Researcher: A lone tyrosine sits on a strand of this site, among phenylalanines and methionines. The target is a BspA family leucine-rich repeat surface protein from an unclassified Campylobacter, or possibly one domain of it.

Target sequence: MKILVKDKSELIDFVLNQNIDLSYLDTSLITDMSELFLNSNRKDFSGINTWDTSNVTNMKAMFSGCSNFNETLYFDTSSVTNMQEMFKNCKAFNKSLNLNTSNVTNMKAMFSGCSNFNETLYFDTSSVTNMQEMFKNCKAFNKS

Starting minibinder: MKYEVKVTEGNQVVIMLMSEKQYKFFKLFAKKIGGVDSFEDLNKVLDLISIGMANPDFEEELEEE

Modelled complex:
């Protein structure tokens, strides 16, 4: 049984409460997940992979500043156009990504500050117009 | 239609599927900086591609070849 989340404000209230199992949330009505976990100290994100993200268009800075985020994501991102700063300063992040980026137009600073990231990255960037600073301050990327 | 660009540094690999326009900019800017042998080089080229995509004057440079 899932709890139908009606809008972004309600989704924010749920994610701020670390006692709620995020796998119980029905996110199918949500189109904007920008900054949803901005600067969160949350350590367990595992329930988010059960979310219906098929109608989400905006994931700007969704995990920006999540210093403990280290989760493989299985989101349906086929409708997403904005991934600006999505993983900015995710200093612990070192998992493979499986995201559809074919409709993304903005990837500015998407991995800026991912200092421990050491996985193979594979994206479709063909619709992207802004890739500035994608790997800025990614020390693990800048070392052989 | 889509062009695969692969950049490897040590054990780290980035693979990008680019549009024809992005790929032409990639080749142009990769040549201008002396090749892309590292992710630092890649980041420089991606910055330049973003500038080129936002500026119509750079589209004319692609056609000069």

How do they meet?

Modeller: Every structure here, and every gain, loss or lack of change, is a computed estimate rather than a measurement. Residues numbered up to 65 are the binder's, and those above 100 are the target's. The binder's second strand pairs with the target backbone from L121 to S126, laying I15 and L17 against that tyrosine, Y122. Its second helix lies across M131, F135 and F141.

Researcher: Taking the start as the running best, what do L17→S in the second strand and N43→I in the second helix do?

Modeller: They are predicted to diminish binding, so the start stands. S17 keeps the backbone hydrogen bonds but loses leucine's contact with Y122. I43 still rests on F135, but has no amide to bond with its backbone. Either loss could matter.

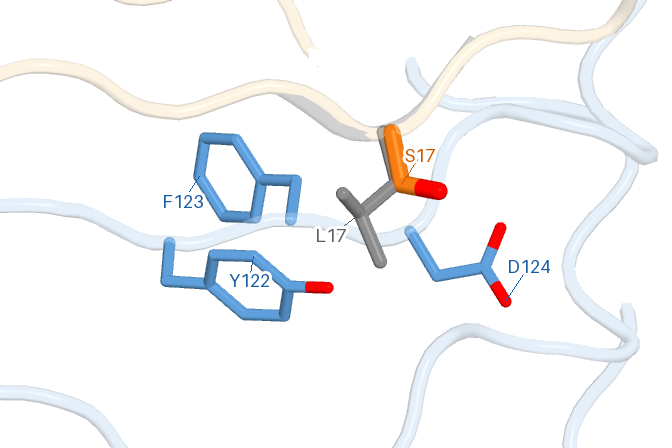
L17→S beside target Y122, F123 and D124, with the old side chain gray, the new one orange and target residues blue. Here and below, any dashes link polar atoms that lie close in one sampled model; the text follows the consensus of the predictions, so the two can differ.

Researcher: What about N11→K in a loop, M18→F in the second strand and M53→L in the second helix?

Modeller: Predicted affinity is higher, and this mutant becomes the running best. Both methionines only graze the target, whereas F18 settles against M131 and L53 against T129. K11 just reaches S144, and binder I49 eases off M131. Better hydrophobic packing is a plausible reason, though no edit is isolated.

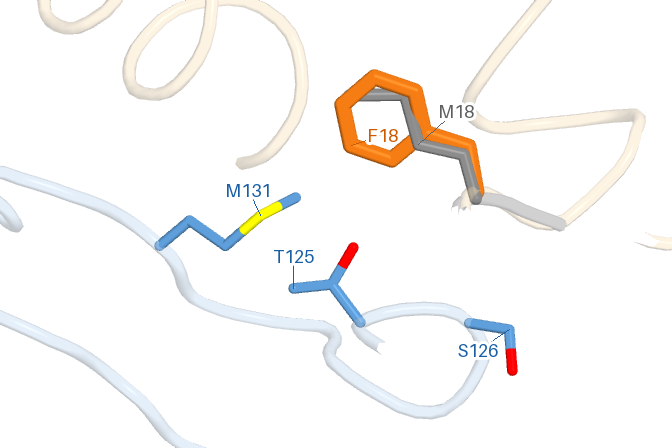
M18→F with target T125, S126 and M131.

Researcher: And reversing the loop edit, K11→N, along with I49→L in the second helix?

Modeller: Predicted binding is essentially unchanged, so the running best stays. N11 gives up the faint touch on S144, L49 skims M131 as isoleucine does, and F18 adds contact with T125. This suggests that K11 contributes little.

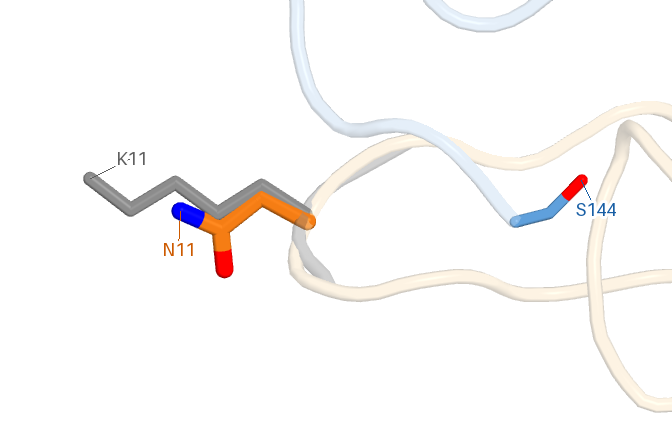
K11→N with target S144.

Researcher: How about M16→L in the second strand, with S19→N and E65→Q in loops?

Modeller: This mutant comes out ahead in the prediction, and all three edits carry forward. N19 keeps serine's contact with S126 and adds a hydrogen bond to its backbone, which the longer amide may reach more easily. L16 stays against T125 but leaves M134. Position 65 has no lasting contact either way. The new bond is a likely contributor, but its share is unknown.

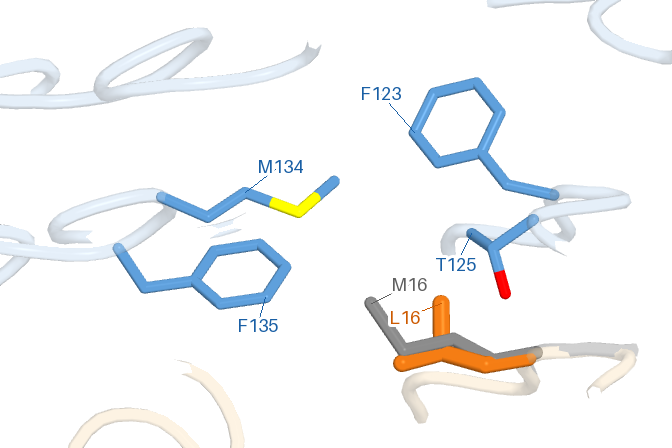
M16→L among target F123, T125, M134 and F135.

Researcher: What happens with S50→Q and L53→Y, both in the second helix?

Modeller: Predicted affinity is lower, and neither is kept. The small S50 bonds to the backbone of M131 and Q132, while the longer Q50 bonds to that of T129 and lies against N130 and Q132. Y53 loses leucine's contact with T129, and binder K2 no longer packs against D124. Larger side chains may fit this target loop poorly.

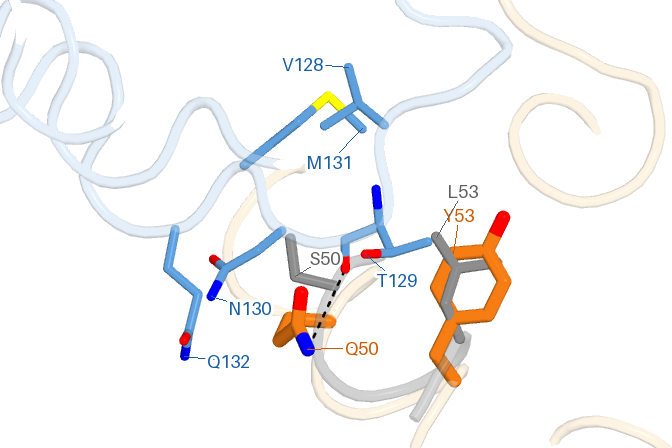
S50→Q and L53→Y along target V128 to Q132.

Researcher: And L17→I and F18→Q in the second strand, with I49→L?

Modeller: They are predicted to diminish binding greatly and are dropped. The binder cannot be placed reliably, so its new contacts are unknown. Since I49→L appears in a neutral mutant, suspicion falls on the strand: isoleucine changes the shape facing Y122, and glutamine replaces the ring on M131 with a polar group.

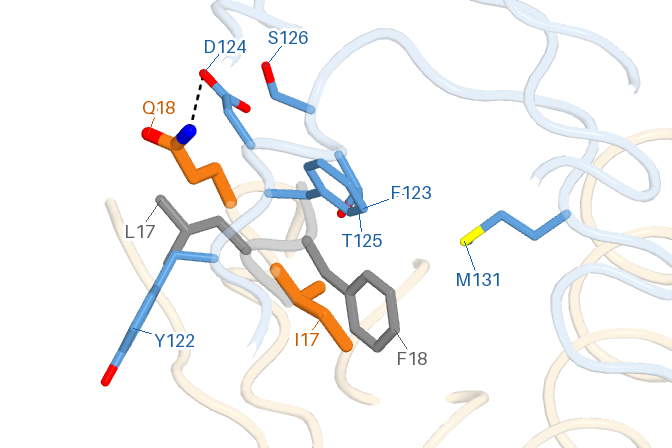
L17→I and F18→Q with target Y122 to S126 and M131.

Researcher: What of I15→F in the second strand, Q22→M in the first helix and L46→W in the second?

Modeller: That mutant comes out far behind in the prediction and is set aside. Methionine cannot reproduce Q22's hydrogen bonds to the backbone of T125 and V128. W46 keeps M131 but trades M134 and F135 for V128. F15 retains Y122 and adds T120, while L17 loses Y122 and F18 shifts from M131 to T125. The larger rings may be displacing their neighbours.

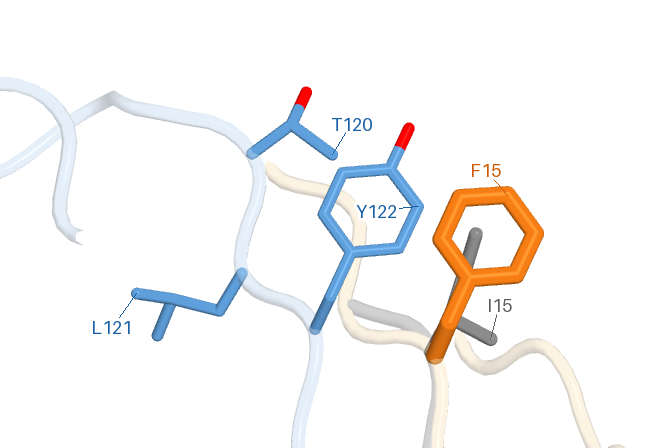
I15→F beside target T120, L121 and Y122.

Researcher: How do I15→L and L16→D in that strand fare with F39→N in the second helix?

Modeller: Predicted affinity is much lower, so the running best holds. No dependable arrangement of the complex emerges. In the running best these positions meet Y122, T125 and F141, respectively. Burying a charge at 16 and removing hydrophobic surface at 39 could both be costly.

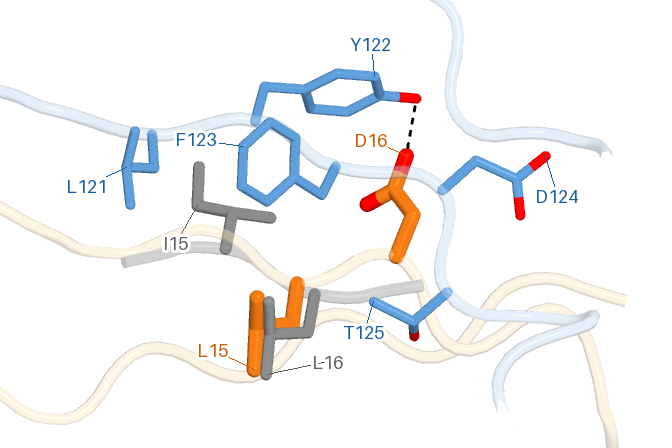
I15→L and L16→D along target L121 to T125.

Researcher: And E9→A in the first strand, with L46→Q and D47→E in the second helix?

Modeller: These are predicted to diminish binding, and none is retained. A9 loses glutamate's contact with N142. Q46 still meets M131 and M134 but not F135, and its amide probably suits that greasy patch less than leucine does. E47 leans on Q132 in place of aspartate's hydrogen bond to the E133 backbone.

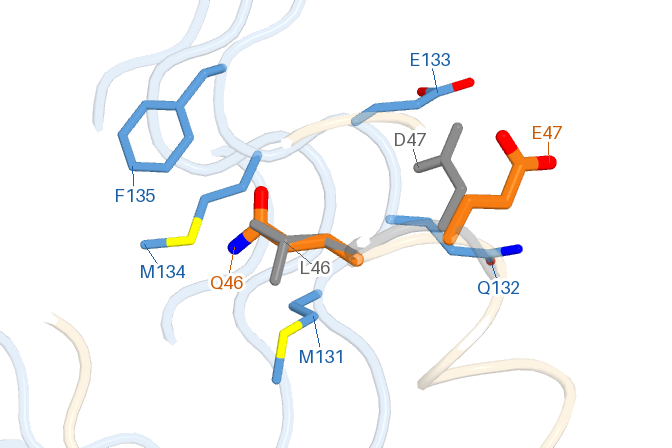
L46→Q and D47→E with target M131 to F135.

Researcher: What about K2→G near the amino terminus, L17→W in the second strand and I51→V in the second helix?

Modeller: The mutant comes out behind in the prediction and is dropped. Glycine removes K2's salt bridge with D124 and its contact with S126. W17 preserves the strand pairing but, despite its size, loses Y122. Position 51 only brushes Q132 either way, so the other edits look more responsible.

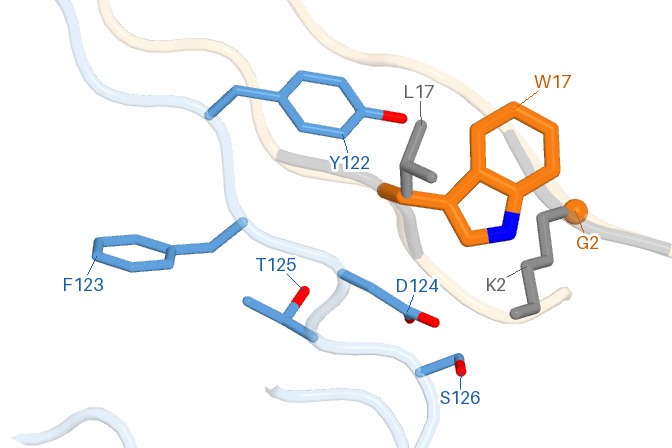
L17→W and K2→G with target Y122 to S126.

Researcher: And E4→D in the first strand, with V13→L and F18→R in the second?

Modeller: Predicted affinity is far lower, and the running best is unchanged. The mutant's placement is too uncertain to read contacts from. Beforehand, E4 grazes Y122, V13 rests on T120 while pairing with L121, and F18 covers M131. A charged arginine beside that methionine is one plausible problem.

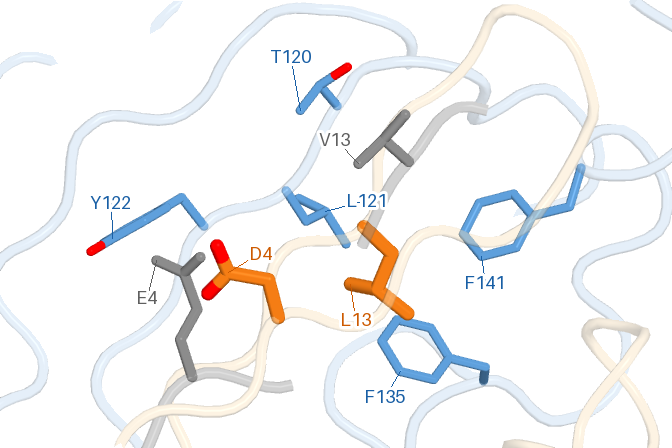
V13→L and E4→D, laid onto the running best's pose, with target T120, L121, Y122, F135 and F141.

Researcher: What if E4→D comes with D47→P in the second helix?

Modeller: The pair is predicted to diminish binding sharply and is not kept. D4 grazes Y122 as before. P47 touches Q132 but lacks the bond to E133. Elsewhere, K2 loses its packing against D124, L17 loses Y122, and Q12 loses a hydrogen bond to the E119 backbone. Proline has no backbone amide hydrogen and may distort the helix, which could explain such scattered losses.

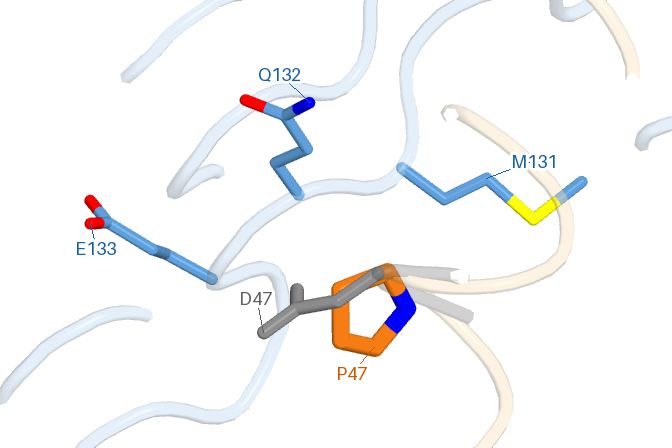
D47→P beside target M131, Q132 and E133.

Researcher: And D47→E together with L17→F?

Modeller: Predicted affinity is lower, so neither carries forward. F17 keeps leucine's contacts, including Y122, while E47 again exchanges the E133 bond for contact with Q132. K2 slips off S126, and Q12 loses its bond to E119. Aspartate's shorter reach may matter, although an effect of F17 cannot be excluded.

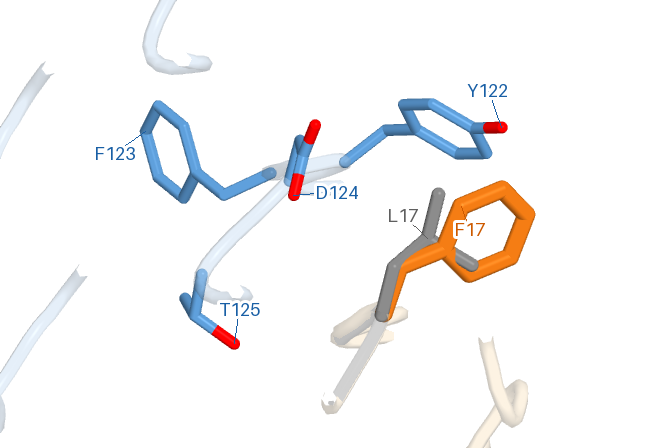
L17→F with target Y122 to T125.

Researcher: How about E9→Y and V14→F in the strands, with F39→D in the second helix?

Modeller: This one comes out behind in the prediction, leaving the running best in place. Y9 leaves N142 and only skims F141. F14 keeps F135 but swaps L121 for F141, and Q12 loses its bond to E119. D39 still contacts F141, though a carboxylate is probably a poorer partner for that ring than phenylalanine.

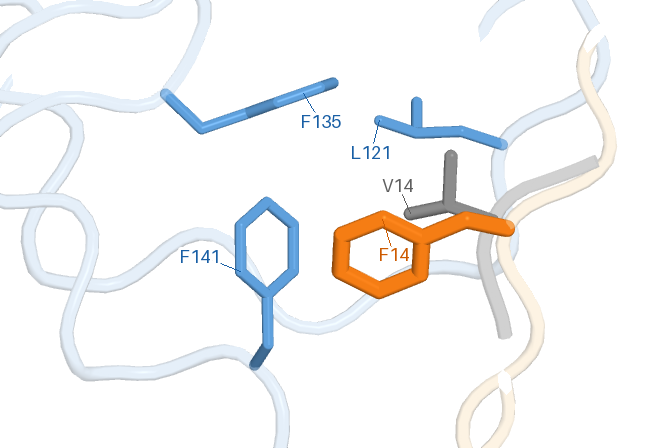
V14→F among target L121, F135 and F141.

Researcher: What do K2→H, Q12→E at the start of the second strand, and I49→W do?

Modeller: They are predicted to diminish binding greatly and are discarded. H2 bonds to S126 but forfeits the D124 salt bridge. E12 bonds to N118 and S144, giving up F141 and the E119 backbone. W49 spreads over V128, T129 and M131, while L46 loses M134 and N19 stops packing against S126. The new contacts apparently fail to repay the losses.

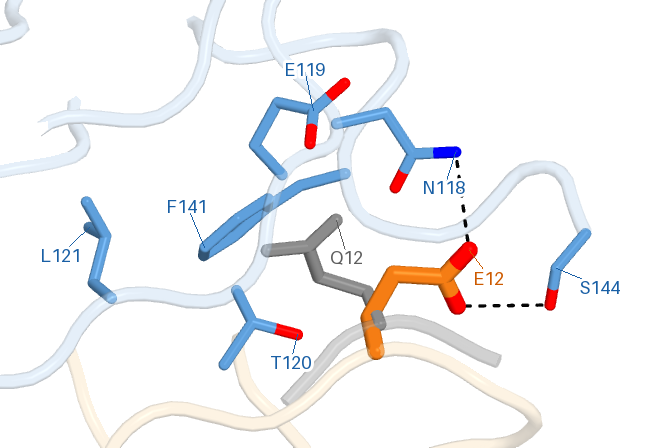
Q12→E with target N118 to L121, F141 and S144.

Researcher: And L17→G, N19→T in the loop just beyond it, and L46→K?

Modeller: The mutant falls far behind in the prediction and is not kept. There is no trustworthy bound structure to inspect. Glycine removes the side chain facing Y122 and may loosen the strand, threonine may miss N19's bond to S126, and lysine brings charge to a position facing M131, M134 and F135.

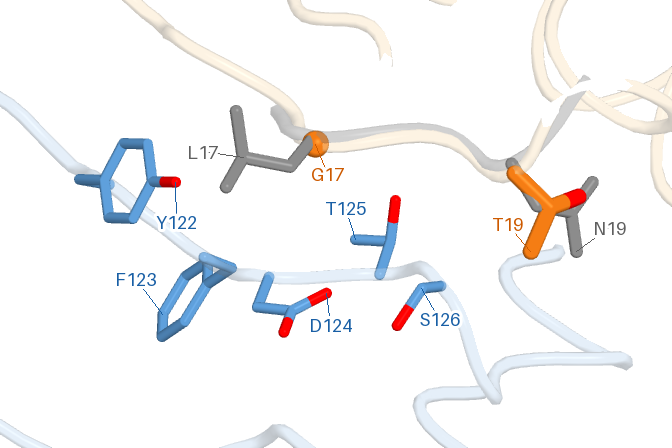
L17→G and N19→T along target Y122 to S126.

Researcher: What about Q12→M in the second strand and F39→I in the second helix?

Modeller: Together they are predicted to boost binding, making a new running best. M12 gives up the E119 bond but nestles against F117 and F135 as well as F141, with a backbone hydrogen bond to N118. I39 keeps F141 and adds F135, and E9 now meets F141. Both edits put aliphatic side chains against a phenylalanine cluster, which probably explains the gain.

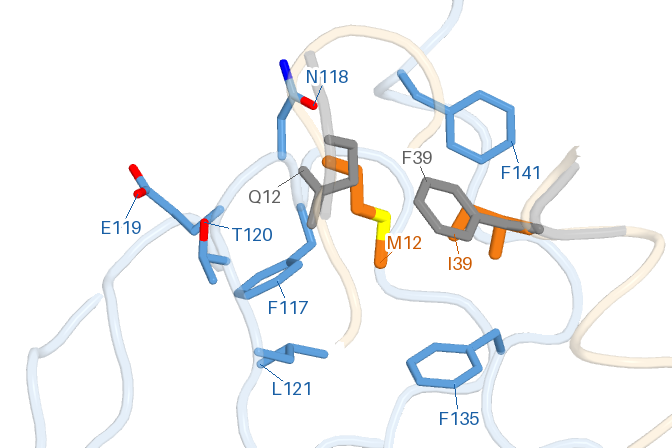
Q12→M and F39→I with target F117 to L121, F135 and F141.

Researcher: And E9→D in the first strand, with D57→A in the third helix?

Modeller: Predicted affinity is about level, so neither is adopted. The shorter D9 only brushes F141 and S144, where glutamate rests on F141, while M12 and V14 pick up L121. These shifts may offset each other. Position 57 has no lasting target contact in either form.

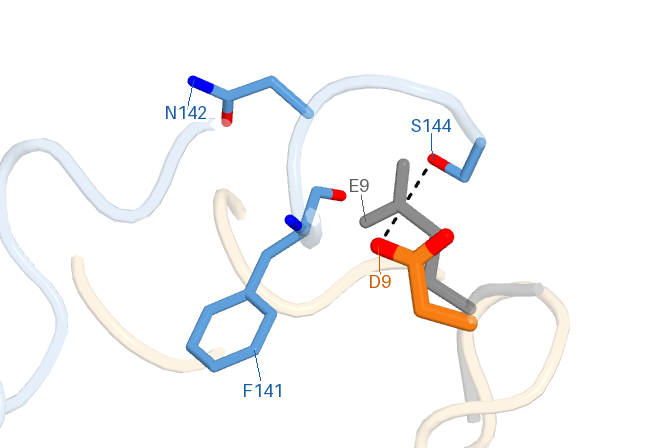
E9→D with target F141, N142 and S144.

Researcher: How do V14→T in the second strand and N43→Y in the second helix fare?

Modeller: They come out behind in the prediction and are dropped. T14 still meets F135, though it brings a hydroxyl to a nonpolar spot. Y43 lies against E133 and K136, abandoning asparagine's contact with F135 and its bonds to the M134 and F135 backbone. L16 also loses F123. As with N43→I, the missing amide may matter, but neither edit appears alone.

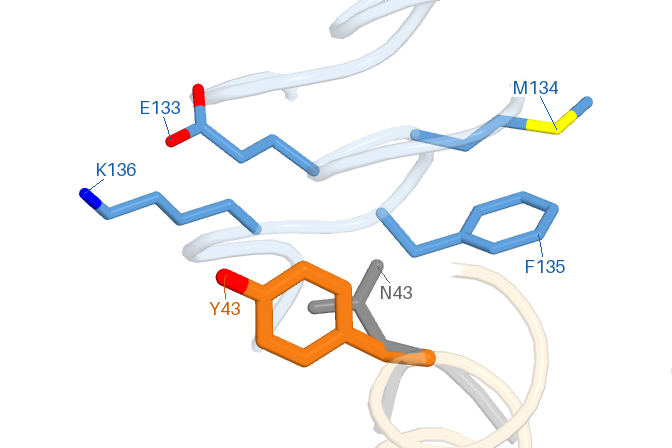
N43→Y beside target E133 to K136.

Researcher: Which design is best overall?

Modeller: The one carrying N11→K, Q12→M, M16→L, M18→F, S19→N, F39→I, M53→L and E65→Q. Its predicted affinity is far higher than the start's, and its interface is modelled with confidence.

Final sequence: MKYEVKVTEGKMVVILLFNEKQYKFFKLFAKKIGGVDSIEDLNKVLDLISIGLANPDFEEELEEQ

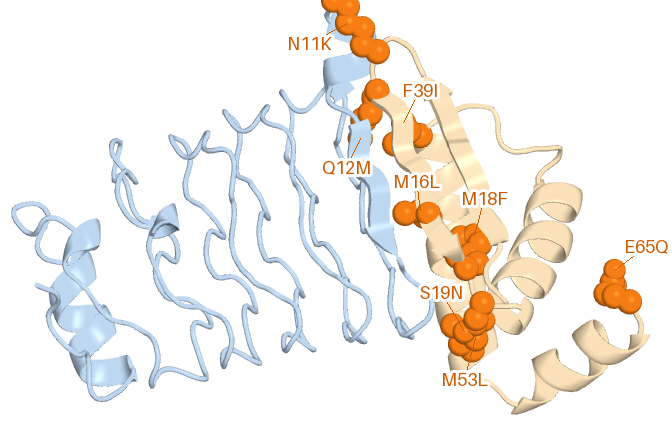
The whole final complex, with the target pale blue, the binder pale orange and side chains that differ from the start as orange spheres.

Researcher: So what does this target want from a binder?

Modeller: The predictions favor a strand that pairs with target L121 to S126 through binder V13, I15 and L17, with the latter two laying aliphatic side chains on Y122. They favor hydrophobic cover for the target's phenylalanine cluster from M12, V14 and I39, with L16 on F123 and T125, F18 and L46 on M131, and L53 on T129.

Around that core, they favor polar groups of suitable reach: K2 for the salt bridge with D124, and N19, Q22, N43, D47 and S50 for hydrogen bonds to the target loop's backbone.

Because the edits come in groups, the cautions are inferences. The predictions lean against charged or polar replacements at binder positions 16, 18, 39 and 46, bulky rings at 14, 15, 46, 49 and 53, and proline in the second helix. They also favor keeping leucine at 17 and leaving those polar anchors intact.